# Side-chain swaps in a nanobody designed against a CinA C-terminal domain

A phenylalanine on a helix, contacted by the starting nanobody's CDR3 loop, was the landmark of the site on the target, a CinA C-terminal domain-containing protein from Pseudomonadota. All structures were modeled, so every effect on binding is a prediction rather than a measurement.

Target sequence: MERYSDAHLQSLTQALANAMTSGQNMLVTAESCTGGWLAKCCTDRAGSSAWFLYGIVSYSNHAKQRFLNVSPRTLSTFGAVSEQTAAEMAAGALAEPEATISVAITGIAGPTGGSPEKPVGMVCFAWADRTGTVTTATHHFAGNRDEVRRAAVATAIEGLLKTGNMTTGH

Starting nanobody: QLQLVESGGGLVQAGGSMRLSCAASGFTFNVFMGWHRQAPGKQRELVAKILLGWTPYDDSVKGRFTISRDNTKNTVYLQMNSLKVEDTAVYYCAAKVRKGLLLETYWGQGTQVTVSS

Predicted starting complex, target first:
């Protein structure tokens, strides 16, 4: 059952644009299982270059290492779908002078690719900002591949709304 | 031109402490910096890295080593406490700089750390 319609994602993205602009934030994204859907949501809105800088789709372990500085030891120890890998992806995306906030998504959207320890629908997240704060989360989403990816995009935006609205130091 | 110069290596007894320094030029502040080490016969491995305030460590050094950065001097430090013989290695300062979509790695020449029992 689809919980996150296109209209719902558009509503979340509008709130994100307002939050990033008011907080003077420049967002960067790092995606794996969502395939660029989060970045697409960001860029659907005209004027998004005022708050969105770039997104990296790191669909392989090699890409995570090369473009996002995920260490080989993290991948071998915790796997590509882990809060540890998500944290490194978010930090890697943030390695840009203009960037102030990042989000990373890595997970198993299905229908295959799961294991007993990491079932289909498991998605890990990280949110990072230039104060050095890194927050992570793991969710287990129900539904098919499309529904898991939609839920992951929505969750990433919701986490940014929480982080981007904070009045903490820079 | 981007350059990294390490200093502070040498001989130290097990249980002792040592501080490595890496002076950087040509960098911006939003760059990963870090320390790697290469023991005889082994591959170069990450010890610690720093971006802004985020400082992940290899599990083998966690709690004993501290990476820090002084942006006014453009210098990265590695404070190594409770040193063990297995910490013996050439230590390399590294910077990862985004060039387009790629993170390019720049290395220093390395400094030898030898821990004797």
């Amino acid at each position: 059952m689809e919980r996150y319609s296109d209209a719902h994602l558009q509503s979340l993205t509008q709130a994100l644009a307002n939050a990033m602009t008011s907080g003077q934030n420049m967002l960067v994204t790092a995606e794996s299982c969502t395939g660029g859907w989060l970045a697409k949501c960001c860029t659907d809105r005209a004027g998004s270059s005022a708050w969105f800088l770039y997104g990296i789709v790191s669909y392989s372990n090699h890409a995570k290492q090369r473009f996002l500085n995920v260490s080989p030891r993290t991948l071998s120890t915790f796997g590509a779908v882990s809060e540890q890998t998500a944290a490194e992806m978010a930090a890697g995306a943030l390695a840009e002078p203009e960037a102030t906030i990042s989000v990373a998504i890595t997970g198993i959207a299905g229908p295959t690719g799961g294991s007993p320890e990491k079932p289909v629908g498991m998605v890990c997240f990280a949110w990072a900002d230039r104060t050095g704060t890194v927050t992570t989360a793991t969710h287990h989403f129900a539904g098919n591949r499309d529904e898991v990816r939609r839920a992951a995009v929505a969750t990433a935006i919701e986490g940014l709304l929480k982080t981007g609205n904070m009045t903490t130091g820079h | 031109q981007l350059q990294l110069v390490e200093s502070g290596g040498g001989l130290v007894q097990a249980g002792g402490s040592m501080r490595l320094s890496c002076a950087a030029s040509g960098f911006t502040f939003n760059v990963f910096m870090g320390w790697h080490r290469q023991a005889p016969g082994k591959q170069r491995e990450l010890v610690a890295k720093i971006l802004l305030g985020w400082t992940p460590y290899d599990d083998s050094v966690k709690g004993r080593f501290t990476i820090s950065r002084d942006n006014t001097k453009n210098t990265v430090y590695l404070q190594m406490n409770s040193l063990k013989v297995e910490d013996t290695a050439v230590y390399y300062c590294a910077a990862k700089v985004r060039k387009g979509l790629l993170l390019e790695t720049y290395w220093g020449q390395g400094t030898q750390v030898t821990v004797s029992s």

Numbering runs sequentially along each chain and follows no antibody scheme. From that phenylalanine, Phe67, the target surface extended past Asn69 and a helix bearing Glu88, Ala91, Gly92 and Leu94 to loops holding Ala95, Pro97 and Arg130. Each mutant was made from, and compared with, the best design so far, called the working design. All swaps were in the binder.

## Arginine 98 to proline and leucine 102 to valine

These two CDR3 swaps made binding far less likely, by the model. Arg98 had hydrogen-bonded to target Tyr54 and the backbone of Phe67, Gly92 and Ala95, while Leu102 lay against target Arg66 and Phe67. Proline cannot donate such bonds, a plausible cause, but the mutant could not be placed reliably on the target.

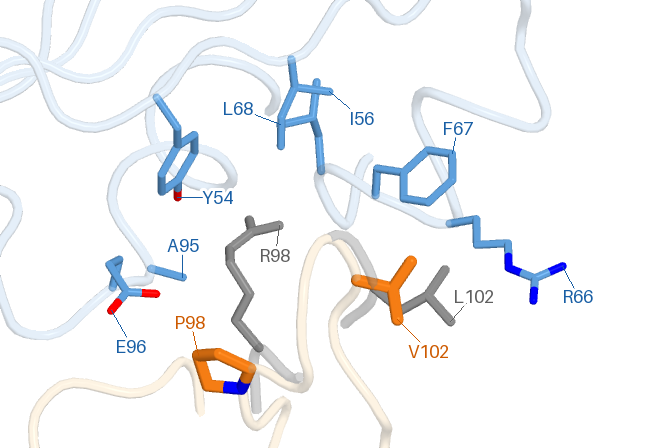
Arginine 98 to proline and leucine 102 to valine, overlaid on the earlier pose, with old side chains gray, new ones orange and target residues, including Tyr54, Arg66 and Phe67, blue. The close-ups each come from a single predicted structure, whose polar contacts are dashed; the text goes by what most predictions agree on, which may be fewer bonds.

## Arginine 98 to alanine and leucine 102 to proline

With alanine and proline at the same positions, the model again found the nanobody far less likely to bind. No dependable pose emerged. Alanine lacks arginine's hydrogen-bonding group and proline may have distorted the loop, so either swap could have contributed.

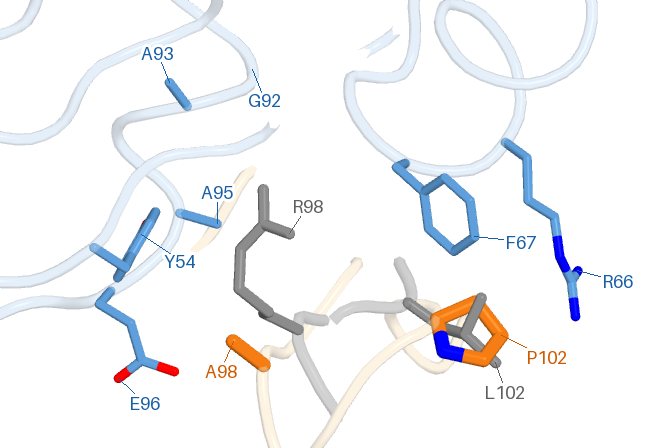
Arginine 98 to alanine and leucine 102 to proline, near target Tyr54, Arg66 and Phe67.

## Leucine 52 to tyrosine

Tyrosine at this CDR2 position made predicted binding far more likely, and the mutant became the working design. It kept leucine's packing against target Leu94 and Arg130 and added a hydrogen bond to Arg130. A ring with a polar tip probably suited this partly greasy, partly charged patch. Elsewhere, binder Glu45 gained a salt bridge to target Arg73, binder Thr28 left target Pro97, and binder Asn30 lost its hydrogen bonds to the target backbone.

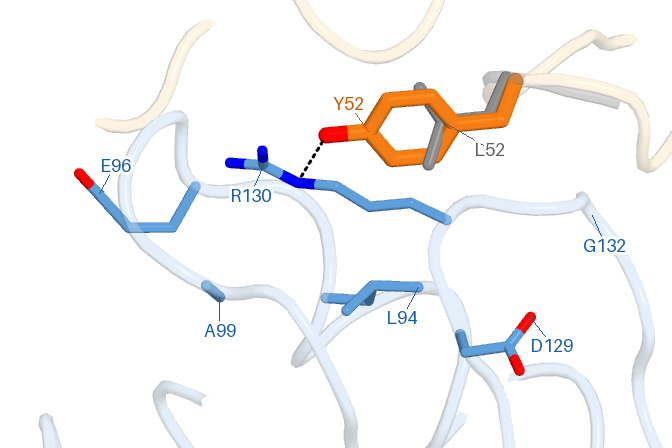
Leucine 52 to tyrosine, beside target Leu94 and Arg130.

## Valine 31 to arginine

The mutant with arginine here in CDR1 was less likely to bind, by the model. Val31 had made no lasting contact. Arg31 rested on target Pro97 and hydrogen-bonded to its backbone, but brought a positive charge close to target Arg130. That repulsion, with the loss of binder Glu45's salt bridge, may have outweighed the new bond.

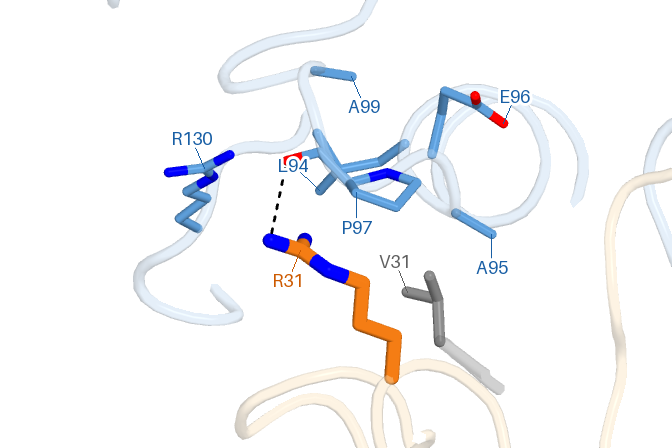
Valine 31 to arginine, near target Pro97 and Arg130.

## Leucine 51 to isoleucine

Exchanging this CDR2 leucine for its isomer sharply lowered the modeled likelihood of binding. Leu51 had covered target Ala91, Leu94 and Ala95, whereas Ile51 reached only Ala91. Isoleucine branches nearer the backbone and apparently fitted this hydrophobic surface less well. New contacts from binder Lys96 and Arg98, to target Asn69 and Glu96 respectively, did not compensate.

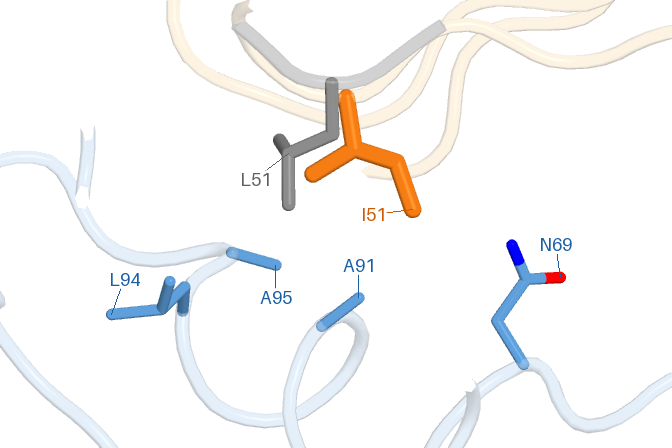
Leucine 51 to isoleucine, with target Ala91, Leu94 and Ala95.

## Asparagine 30 to glycine

By the model, glycine at this CDR1 position made binding more likely, and it was carried forward. Asn30 no longer held a stable contact in the working design, while the backbone of Gly30 hydrogen-bonded to that of target Glu96. Glycine's small size and flexibility may have let the loop settle more comfortably.

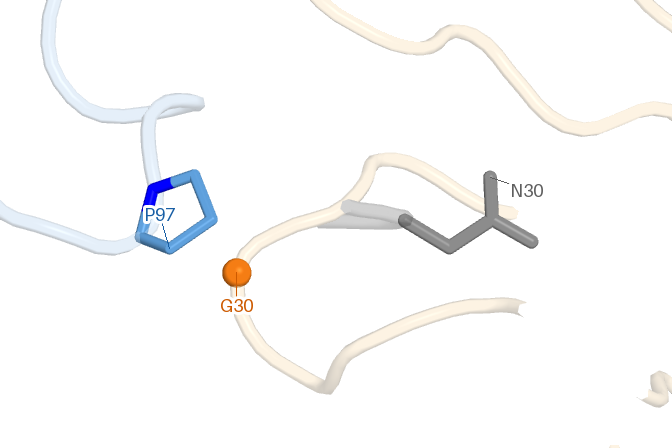
Asparagine 30 to glycine near target Pro97, with the earlier binder overlaid on the new pose.

## Tyrosine 52 to arginine and leucine 103 to isoleucine

Together, these swaps were predicted to leave the nanobody far less likely to bind. Tyr52 had engaged target Leu94 and Arg130, and Leu103 in CDR3 had lain across target Phe67, Leu68 and Asn69. The mutant's placement was too uncertain to assign contacts. Repulsion between binder Arg52 and target Arg130 was one possible cause, and a poor isoleucine fit another.

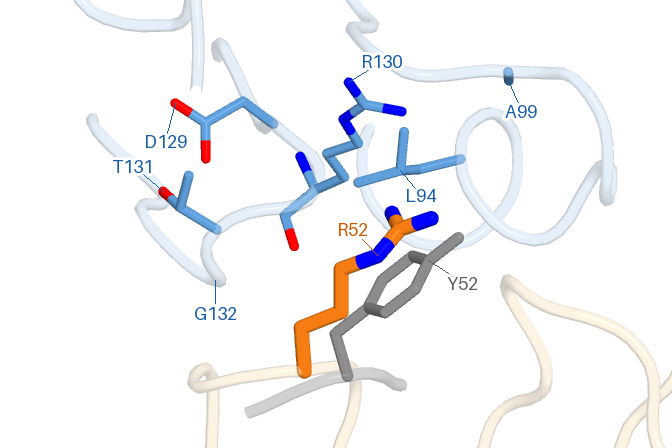
Tyrosine 52 to arginine, with target Leu94 and Arg130.

## Tyrosine 52 to leucine

Restoring the original leucine made binding far less likely in the model. Leu52 touched target Ala91, Leu94 and Gly132 but lacked tyrosine's packing and hydrogen bond with Arg130. The binder also lost the Gly30 backbone bond and the salt bridges of Glu45 and Lys49, while its Trp54 reached target Gln84 and its Asp59 paired with target Arg73. This rearrangement suggested that tyrosine helped set the pose.

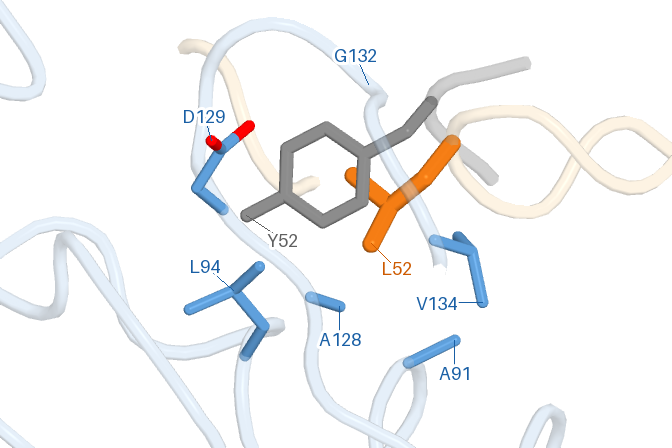
Tyrosine 52 to leucine near target Ala91, Leu94 and Gly132, with the earlier binder overlaid on the new pose.

## Valine 31 to threonine and proline 56 to serine

This CDR1 and CDR2 pair gave a mutant more likely to bind, by the model, and both swaps entered the working design. The contacts did not explain the gain. Neither old residue had steadily touched the target, nor did Thr31, and Ser56 only grazed target Glu88. Binder Gly30 even lost its backbone bond, and binder Trp54 its contact with target Ala87.

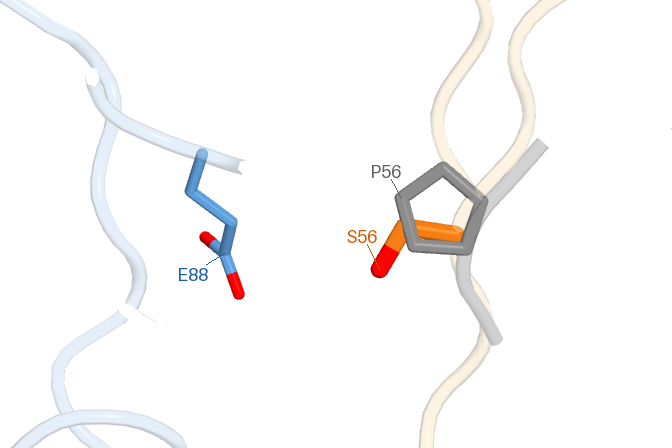
Proline 56 to serine, beside target Glu88.

## Leucine 102 to alanine and leucine 103 to phenylalanine

Shrinking one CDR3 leucine and enlarging the next left the predicted chance of binding about the same, and neither swap was kept. Ala102 still met target Arg66 and Phe67. Phe103 retained target Phe67, Leu68 and Asn69 and added Ala95, whose backbone also gained a hydrogen bond from binder Arg98. The preserved packing may explain the tolerance.

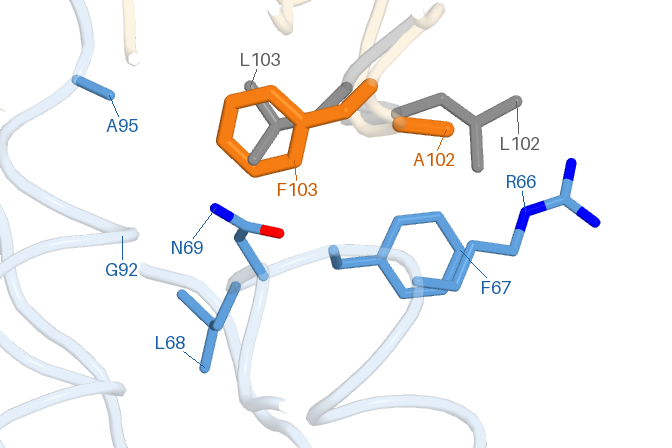
Leucine 102 to alanine and leucine 103 to phenylalanine, with target Arg66, Phe67, Asn69 and Ala95.

## Leucine 101 to glutamate

The model judged the nanobody less likely to bind with glutamate at this CDR3 position. Leu101 had packed against target Phe67, which Glu101 scarcely reached. A carboxylate prefers water to a nonpolar ring, so lost hydrophobic contact was the likely cost.

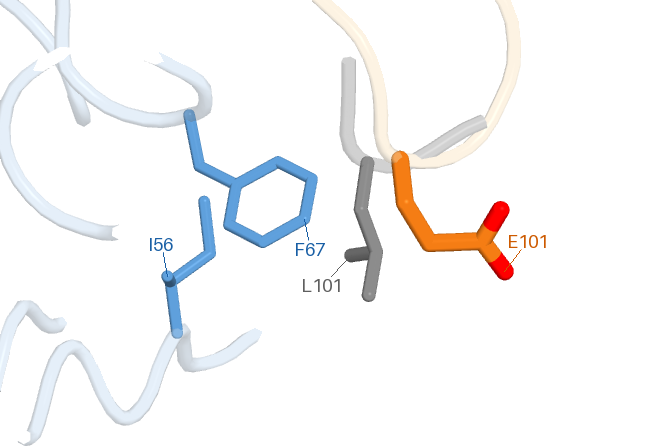
Leucine 101 to glutamate, near target Ile56 and Phe67.

## Phenylalanine 32 to leucine and leucine 103 to glutamine

Binding became far less likely with these two swaps, by the model. Phe32 in CDR1 had spanned target Asn69, Ala91, Gly92 and Ala95, and Leu103 had covered target Phe67 through Asn69. The mutant had no trustworthy pose. Removing a flat ring from a bed of small residues, or making a hydrophobic contact polar, could each have been responsible.

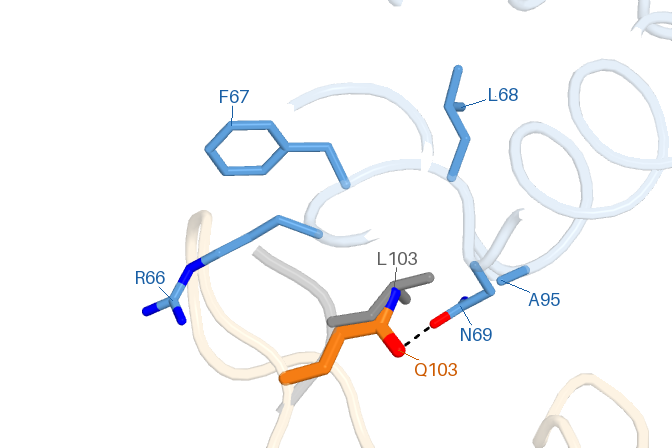
Leucine 103 to glutamine, with target Phe67, Leu68 and Asn69.

## Leucine 103 to phenylalanine

On its own, phenylalanine left the mutant about as likely to bind in the model, so leucine stayed. The ring kept leucine's contacts and extended to target Gly92 and Ala95. Binder Phe32 already covered both, perhaps explaining why the extra reach brought no clear benefit.

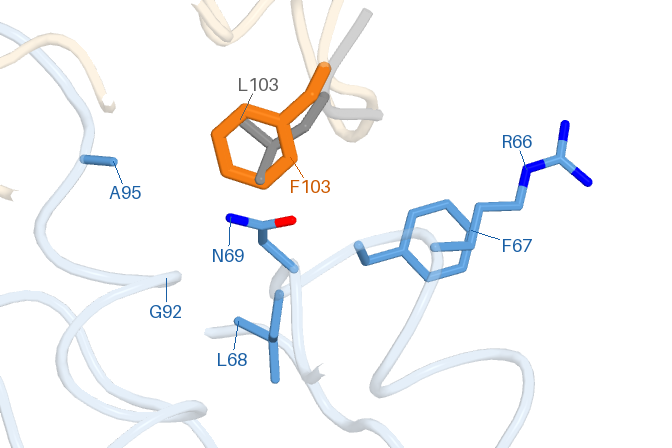
Leucine 103 to phenylalanine, with target Phe67, Asn69, Gly92 and Ala95.

## Arginine 98 to proline

Proline alone was enough to make predicted binding far less likely. Arginine's hydrogen bonds to target Tyr54 and the backbone of Phe67 and Gly92 gave way to packing against Pro97. Binder Phe32 also lost target Gly92 and Ala95, and binder Leu51 lost target Ala91. Arg98 therefore appeared to be an anchor that helped seat the other loops.

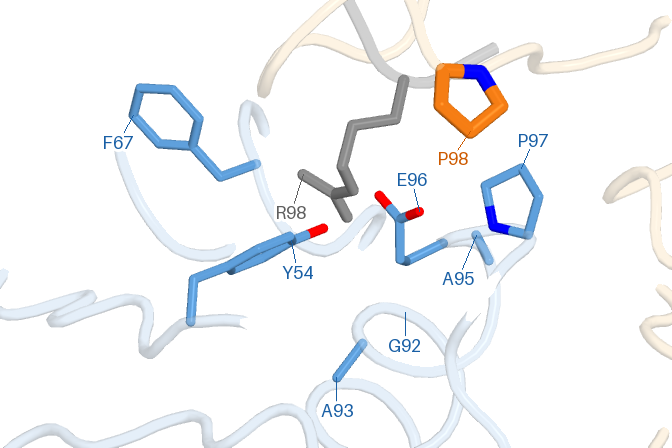
Arginine 98 to proline, with target Tyr54, Phe67, Gly92 and Pro97.

## Tyrosine 52 to leucine, alongside Thr31 and Ser56

Repeated in the updated working design, the return to leucine again made binding far less likely, by the model. Leu52 touched target Arg130 but made no hydrogen bond and lost Leu94. Leucine's packing thus varied between designs, whereas the hydrogen bond was always missing, which pointed to that bond as part of tyrosine's advantage.

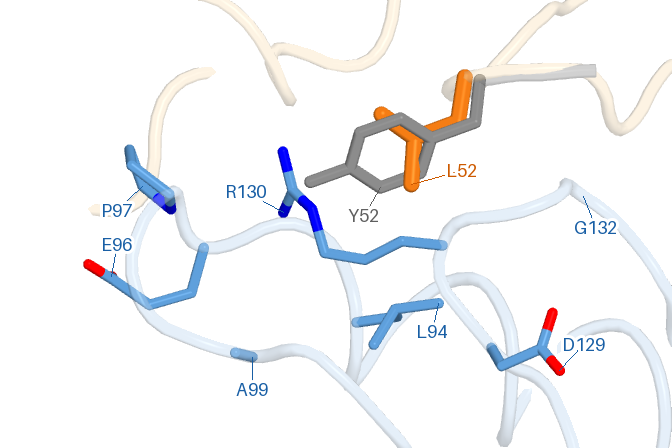
Tyrosine 52 to leucine, beside target Leu94 and Arg130.

## Glycine 30 to glutamate and aspartate 58 to serine

Adding an acid in CDR1 while removing one in CDR2 produced a mutant predicted to be far less likely to bind. Gly30 had only brushed the target, whereas Glu30 packed against target Glu96 and Pro97 and formed a salt bridge with Arg130. However, Ser58 gave up aspartate's salt bridge to target Arg73, and binder Leu51 lost target Ala91. These losses may have dominated, although neither swap was tested alone.

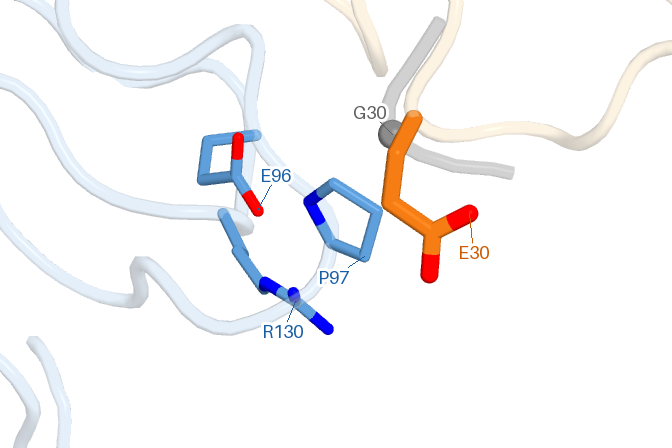
Glycine 30 to glutamate, near target Glu96, Pro97 and Arg130.

## The resulting design

The best design combined asparagine 30 to glycine, valine 31 to threonine, leucine 52 to tyrosine and proline 56 to serine. By the model, it was far more likely to bind than the starting nanobody, and its interface was predicted with confidence.

Final sequence: QLQLVESGGGLVQAGGSMRLSCAASGFTFGTFMGWHRQAPGKQRELVAKILYGWTSYDDSVKGRFTISRDNTKNTVYLQMNSLKVEDTAVYYCAAKVRKGLLLETYWGQGTQVTVSS

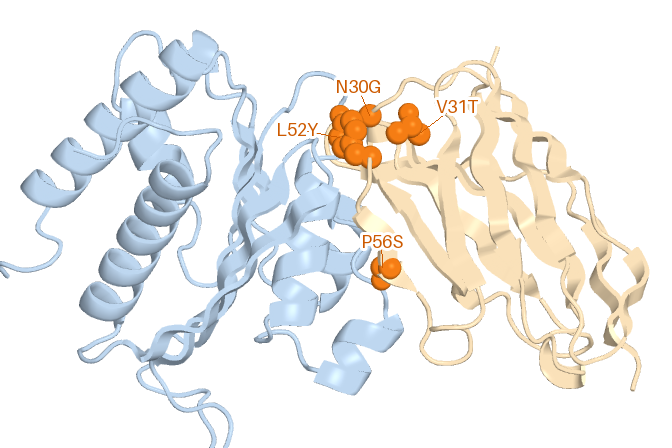
The whole final complex, with the target pale blue, the binder pale orange and side chains that differ from the start as orange spheres.

## What the predictions favored

The predictions favored a hydrophobic center flanked by hydrogen bonds. Single swaps gave the clearest support for three binder residues: Arg98, bonding to target Tyr54 and nearby backbone; Tyr52, packing against and bonding to target Arg130; and Leu51, fitting over target Ala91, Leu94 and Ala95. Around target Phe67, nonpolar binder side chains were favored, with leucine preferred to glutamate at 101 and some latitude in size at 102 and 103.

Binder Phe32 and Trp54 supplied aromatic packing, and binder Lys49 and Asp58 paired with target Glu88 and Arg73, although none was swapped alone. At the binder's rim, the model favored glycine at 30 and the combination of threonine at 31 with serine at 56.

The changes to avoid, on these predictions, were removing the hydrogen-bonding side chains at 52 or 98, branching close to the backbone at 51, placing an acid against target Phe67, and bringing positive charge near target Arg130.